A tryptophan in a loop is the most distinctive residue of this site, which otherwise offers hydrophobic strands and glycine-containing turns. The target is a cyclophilin-like domain-containing protein from Ruminococcus, and the binder is a 76-residue minibinder. Every structure and outcome here is computed rather than measured.

Target: MAYEAHLTRADLWVYDKEPITFDEVKALTLPDGFEAVENCTFSDGAVSISLGKCAVYTRPDGVKNFLIFGNGAPSFKILSEEDAKPFIKLAELLGAKVQGDDGEIYTHEGVQWE

Starting binder: GYVVEIEIFDGPVVHYVTMDLPSLGDVPEAFARLRALNVFDVDDIERSALPLADRFRSSELTHETPDYRIRLRRAN

Predicted structure:
């Protein structure tokens, strides 16, 4: 039941037929705190978990958020407008916007509905 | 070892997770670690995965719901 936001060039992320790819993101000079990771892996020595291709944002306090690439528009978990801010910067470099599950648009000036 | 492959369906988006495990007894810890990342809600997925781990022999097992697919296999 996690609420997500999506980087999309389409009007609605649900119908995005030309989704942003990991390769597009990897080709950027990424904003501060972002790293493009081909195989985002977590290991404790005995157990290894791979999330596949991610753009990982690390806050100055070390807390991470993950842009996950799948079959559609890439997405990240969003709990507040603050979570969206680094992703808005990334979206601008891609000619894209940040759109929540319900269709609202996150901008530098706040949340826009419609 | 063993591999648990999970596809998580969220509308048109599919999220891919792979767990590389030395033992099927590690499945609960792998889910605890995945849960700690706070990327996915995995409670229902884990509830489905544990019975697969219990009955796994040698052939790939698959479990699919409208929200996700789990594949369990031996590592190459």
């Amino acid at each position: 039941m996690a609420y997500e936001a999506h980087l999309t060039r389409a009007d609605l992320w649900v119908y995005d037929k030309e989704p942003i790819t990991f390769d597009e993101v990897k080709a950027l000079t990424l904003p501060d705190g972002f790293e493009a990771v081909e195989n985002c892996t977590f290991s404790d020595g005995a157990v290894s978990i791979s999330l596949g291709k991610c753009a990982v944002y690390t806050r100055p306090d070390g807390v991470k958020n993950f842009l996950i690439f799948g079959n559609g528009a890439p997405s990240f978990k969003i709990l507040s407008e603050e979570d969206a801010k680094p992703f808005i910067k990334l979206a601008e470099l891609l000619g894209a916007k940040v759109q929540g599950d319900d269709g609202e648009i996150y901008t530098h000036e706040g949340v826009q509905w419609e | 070892g063993y591999v648990v492959e999970i596809e998580i369906f969220d509308g048109p988006v599919v999220h891919y997770v792979t767990m590389d495990l030395p033992s099927l007894g590690d499945v609960p810890e792998a889910f605890a670690r995945l849960r700690a990342l706070n990327v996915f809600d995995v409670d229902d997925i884990e509830r489905s995965a544990l019975p697969l781990a219990d009955r796994f022999r040698s052939s790939e097992l698959t479990h699919e719901t409208p929200d996700y697919r789990i594949r369990l296999r031996r590592a190459n």

Edits always change the binder. Each mutant is made from, and compared with, the best design so far, called the template.

## Mutant 1

Problem: Met19, on binder strand 2, grazes target Ser48 and Ile49. What does Met19Phe do?

Solution: Predicted binding is about unchanged, so the template stays. Phe19 rests on target Val47, suggesting that either hydrophobic side chain serves.

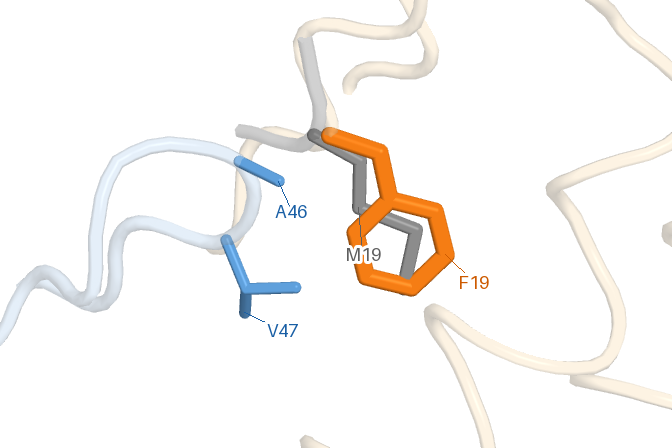
Met19Phe beside target Ala46 and Val47, with the old side chain gray, the new one orange and target residues blue. Only one of the repeated predictions is pictured each time, with dashes for its possible hydrogen bonds; the description keeps to bonds found in a majority of the models.

## Mutant 2

Problem: Arg33, on binder helix 1, lies against target Ser43. How does Arg33Tyr fare?

Solution: The mutant is predicted to bind more tightly and becomes the template. Tyr33 packs against target Asp44 and Ile49, and binder Val14 gains a backbone hydrogen bond with target Asn71. A flat ring probably covers this partly hydrophobic patch better than a flexible, charged chain.

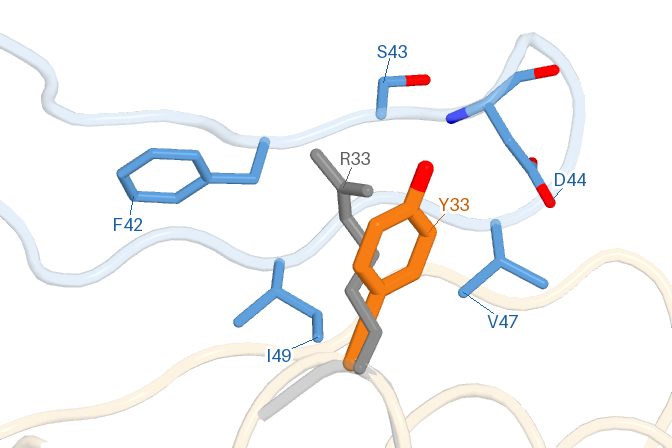
Arg33Tyr with target Phe42, Ser43, Asp44, Val47 and Ile49.

## Mutant 3

Problem: Val13, on binder strand 2, contacts target Trp13 and Gly72. What follows from Val13Arg?

Solution: It is predicted to bind more weakly and is dropped. The binder shifts, and Arg13 hydrogen-bonds to the target's Phe69 backbone. That apparently cannot replace valine's compact fit against the tryptophan.

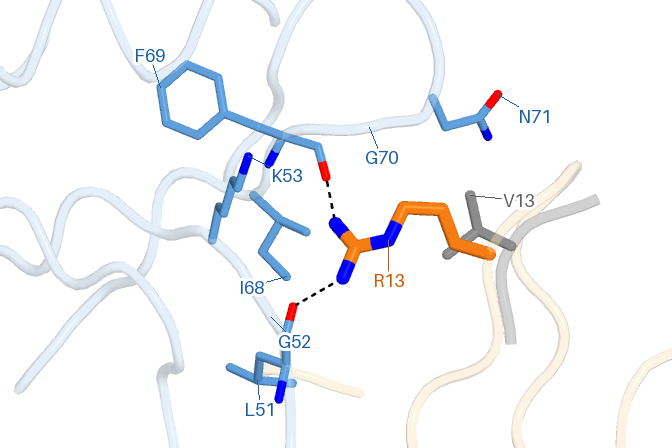
Val13Arg near target Phe69, Gly70 and Asn71.

## Mutant 4

Problem: Binder Tyr33 covers target Asp44 and Ile49. What about Tyr33Glu?

Solution: Weaker binding is predicted, so tyrosine stays. In a shifted pose, Glu33 touches target Val47 and hydrogen-bonds to the Ala46 backbone. Losing the ring's packing is a likely cost, and repulsion from target Asp44 may add to it.

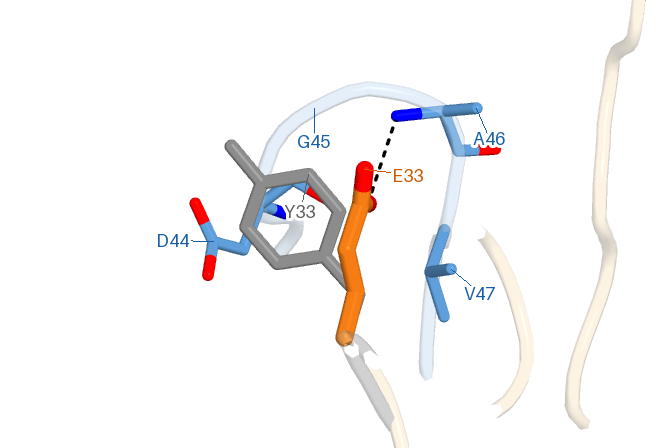
Tyr33Glu with target Asp44 through Val47.

## Mutant 5

Problem: On binder helix 1, Glu29 touches target Val47 near the like-charged Asp44, while Leu37 meets target Phe42 and Leu51. How does Glu29Asp + Leu37Met compare?

Solution: The pair is predicted to bind more weakly and is discarded. The pose moves, Asp29 has no lasting contact, and Met37 keeps target Phe42 but trades Leu51 for Ile49. Shorter reach or altered packing could be responsible, as neither edit is tested alone.

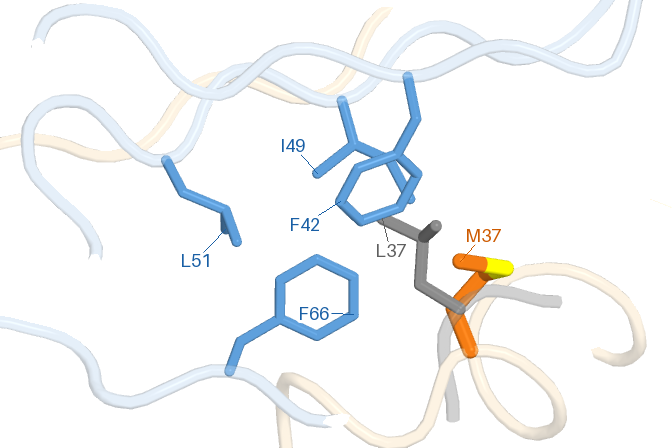
Leu37Met among target Phe42, Ile49, Leu51 and Phe66.

## Mutant 6

Problem: Binder Met19 only brushes target Ser48 and Ile49. What happens with Met19Gln?

Solution: This mutant is predicted to bind much more weakly and is set aside. Gln19 meets target Val47 as the binder shifts. Since phenylalanine is tolerated, the position probably needs hydrophobic character, perhaps to support the binder's own core.

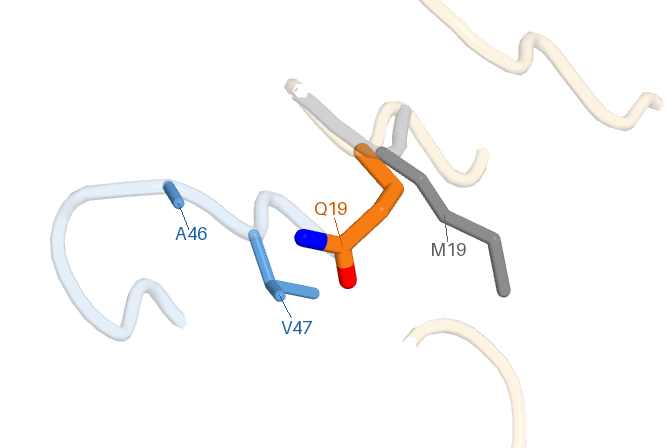
Met19Gln beside target Ala46 and Val47.

## Mutant 7

Problem: Phe9, on binder strand 1, makes marginal contact with target Met1. Does Phe9Tyr matter?

Solution: Predicted binding hardly moves, and the template stands. Tyr9 has no persistent target contact, so its hydroxyl seems to add nothing.

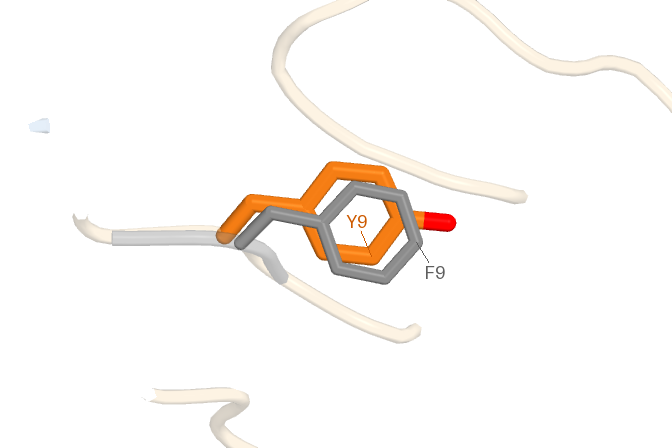
Phe9Tyr, with no target residue near enough to draw.

## Mutant 8

Problem: Asp26, on binder helix 1, leans on target Val47. What does Asp26Glu change?

Solution: The mutant is predicted to bind about as tightly and is not kept. Glu26 preserves both the charge and the Val47 contact, which likely explains the tie.

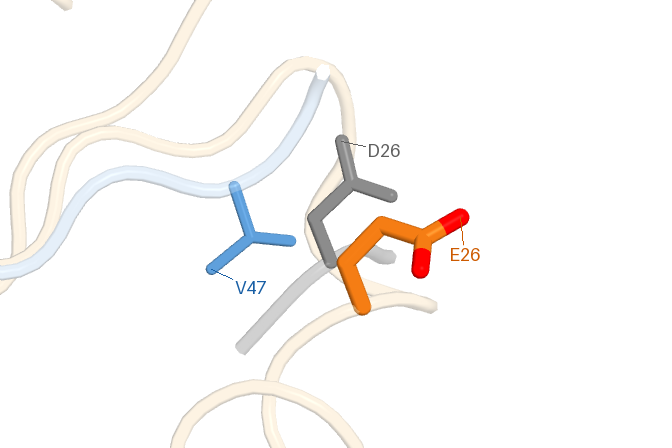
Asp26Glu against target Val47.

## Mutant 9

Problem: Leu34, on binder helix 1, packs against target Ile49. How does Leu34Trp do?

Solution: It is predicted to bind more weakly, so leucine remains. Trp34 still meets target Ile49, but hydrogen bonds vanish from binder His15 to target Glu4 and from binder Asp41 to the target's Ala2 backbone. The bulky ring may disturb the surrounding fit.

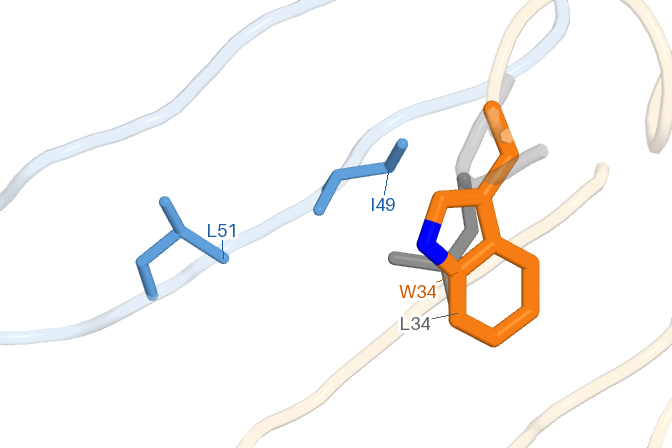
Leu34Trp with target Ile49 and Leu51.

## Mutant 10

Problem: Ile8, on binder strand 1, just reaches target Met1. What comes of Ile8Val?

Solution: No real change in binding is predicted, and the template holds. Val8 makes no steady target contact, so the missing methyl group probably contributed little.

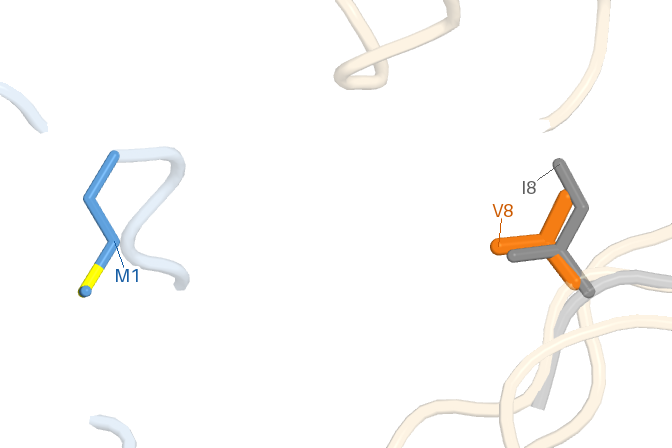
Ile8Val near target Met1.

## Mutant 11

Problem: Binder Tyr33 sits against target Asp44 and Ile49. How does Tyr33His compare?

Solution: The two are predicted to bind about equally, and tyrosine stays. His33 retains both contacts and hydrogen-bonds to target Asp44, supporting the idea that a flat ring suits this patch.

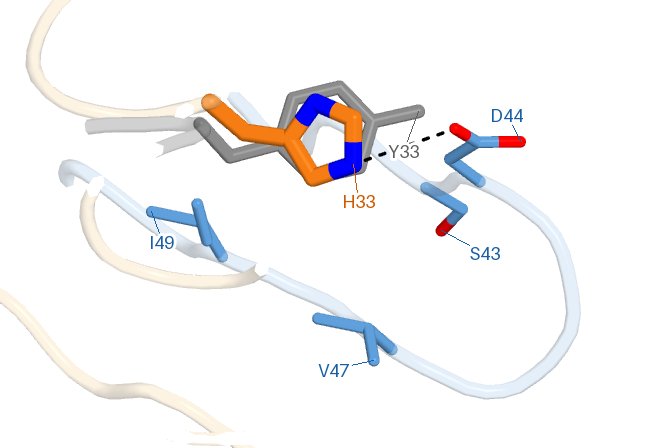
Tyr33His with target Ser43, Asp44, Val47 and Ile49.

## Mutant 12

Problem: Binder Ile8 skims target Met1, and binder Tyr33 covers target Asp44 and Ile49. What does Ile8Phe + Tyr33Gln do?

Solution: The pair is predicted to bind much more weakly and is dropped. The pose shifts, Phe8 finds no steady partner, and Gln33 meets target Ala46 and Val47, as glutamate did. Ring loss is a plausible cause, but Phe8 could also strain the binder's fold.

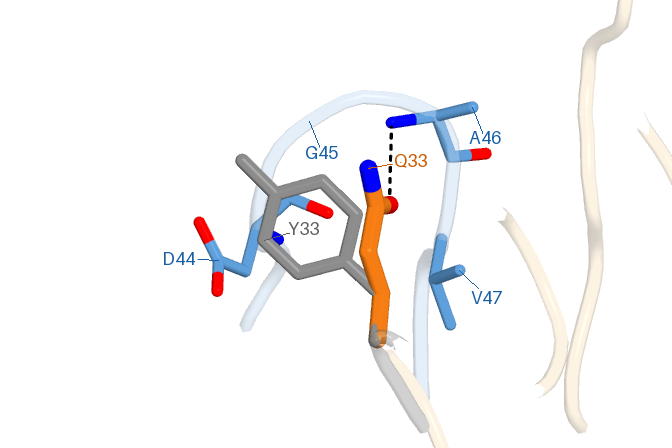
Tyr33Gln with target Asp44 through Val47.

## Mutant 13

Problem: Binder Val17, on strand 2, touches target Leu51, and binder Asp26 touches target Val47. What is the effect of Val17Gln + Asp26Glu?

Solution: Far weaker binding is predicted, with no reliable placement of the binder, so the template stays. Asp26Glu alone is neutral, which points to Val17Gln. A polar amide probably suits these hydrophobic surroundings poorly.

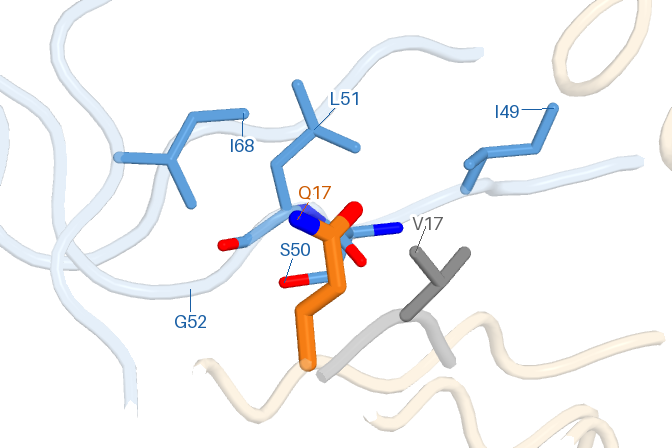
Val17Gln laid onto the template's pose, near target Ile49, Leu51 and Ile68.

## Mutant 14

Problem: Ala30, on binder helix 1, lightly touches target Val47 and Ile49. What about Ala30Gln?

Solution: Predicted binding stays level, and the edit is not adopted. Gln30 lies against target Val47 and the binder shifts, so a changed pose need not carry a penalty.

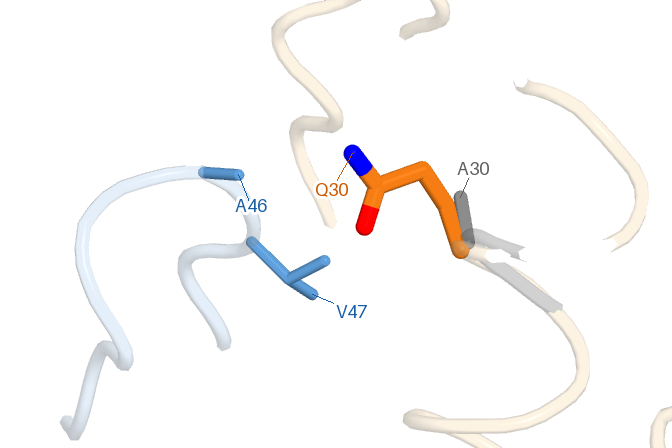
Ala30Gln beside target Ala46 and Val47.

## Mutant 15

Problem: His15, on binder strand 2, hydrogen-bonds to target Glu4. How does His15Arg fare?

Solution: It is predicted to bind more tightly and becomes the template. Arg15 packs against target Leu51 and hydrogen-bonds to the backbones of Leu51 and Phe69. Its reach and multiple donors likely outweigh the contacts lost by binder Tyr16 and Val17.

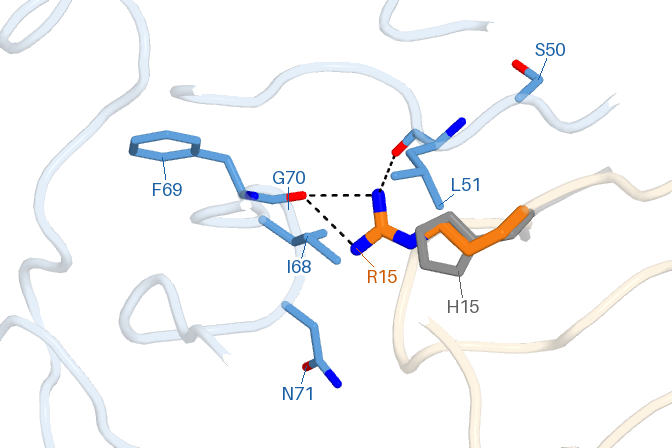
His15Arg near target Leu51, Ile68 and Phe69.

## Mutant 16

Problem: In the template, Asp20 on strand 2 pairs backbones with target Ala46, while Pro22, in the following loop, has no steady contact. What does Asp20Glu + Pro22Glu do?

Solution: The pair is predicted to bind more tightly and is carried forward. Glu20 pairs backbones with target Ser48, and Glu22 with target Ala46. Replacing proline frees a backbone NH, which may extend the strand pairing, though neither edit can be credited alone.

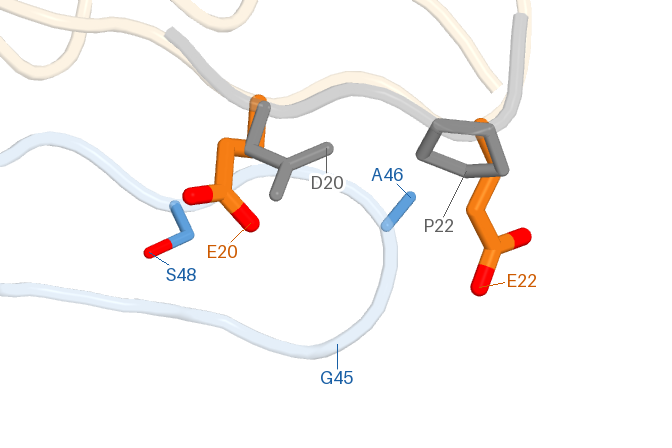
Asp20Glu + Pro22Glu along target Gly45, Ala46 and Ser48.

## What the target wants

The best design carries His15Arg + Asp20Glu + Pro22Glu + Arg33Tyr. It is predicted to bind much more tightly than the starting binder, with a confidently modelled interface.

Final binder: GYVVEIEIFDGPVVRYVTMELESLGDVPEAFAYLRALNVFDVDDIERSALPLADRFRSSELTHETPDYRIRLRRAN

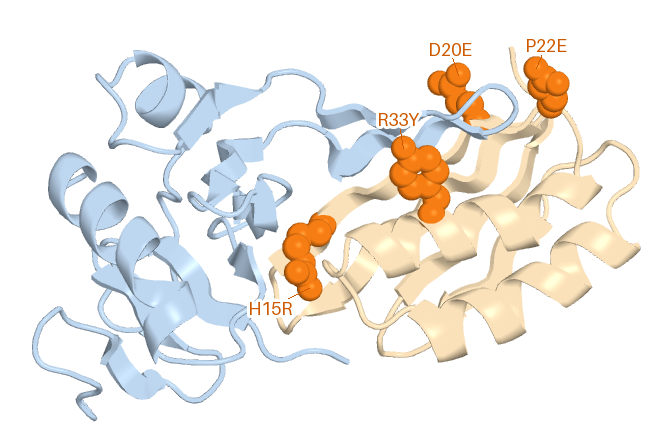
The final complex, with the target pale blue, the binder pale orange and changed side chains as orange spheres.

The predictions favor a binder strand and adjoining loop that pair backbones with the target: Val14 with Asn71, Thr18 with Ser50, Glu20 with Ser48 and Glu22 with Ala46. Along that strand, they favor compact valine at 13 against the target's tryptophan, hydrophobic residues at 19 and probably 17, and arginine at 15, which forms a salt bridge with target Glu4 in the final model.

On the binder's helix, they favor a ring at 33, tyrosine or histidine, over target Asp44 and Ile49. Leucines at 34 and 37 cover target Ile49 and Phe42. Binder positions 8, 9, 26 and 30 tolerate the single edits tried.

The predictions argue against arginine at 13, glutamine at 19, glutamate at 33 and tryptophan at 34. On the less certain evidence of paired edits, they also discourage glutamine at 17 or 33, and Glu29Asp + Leu37Met.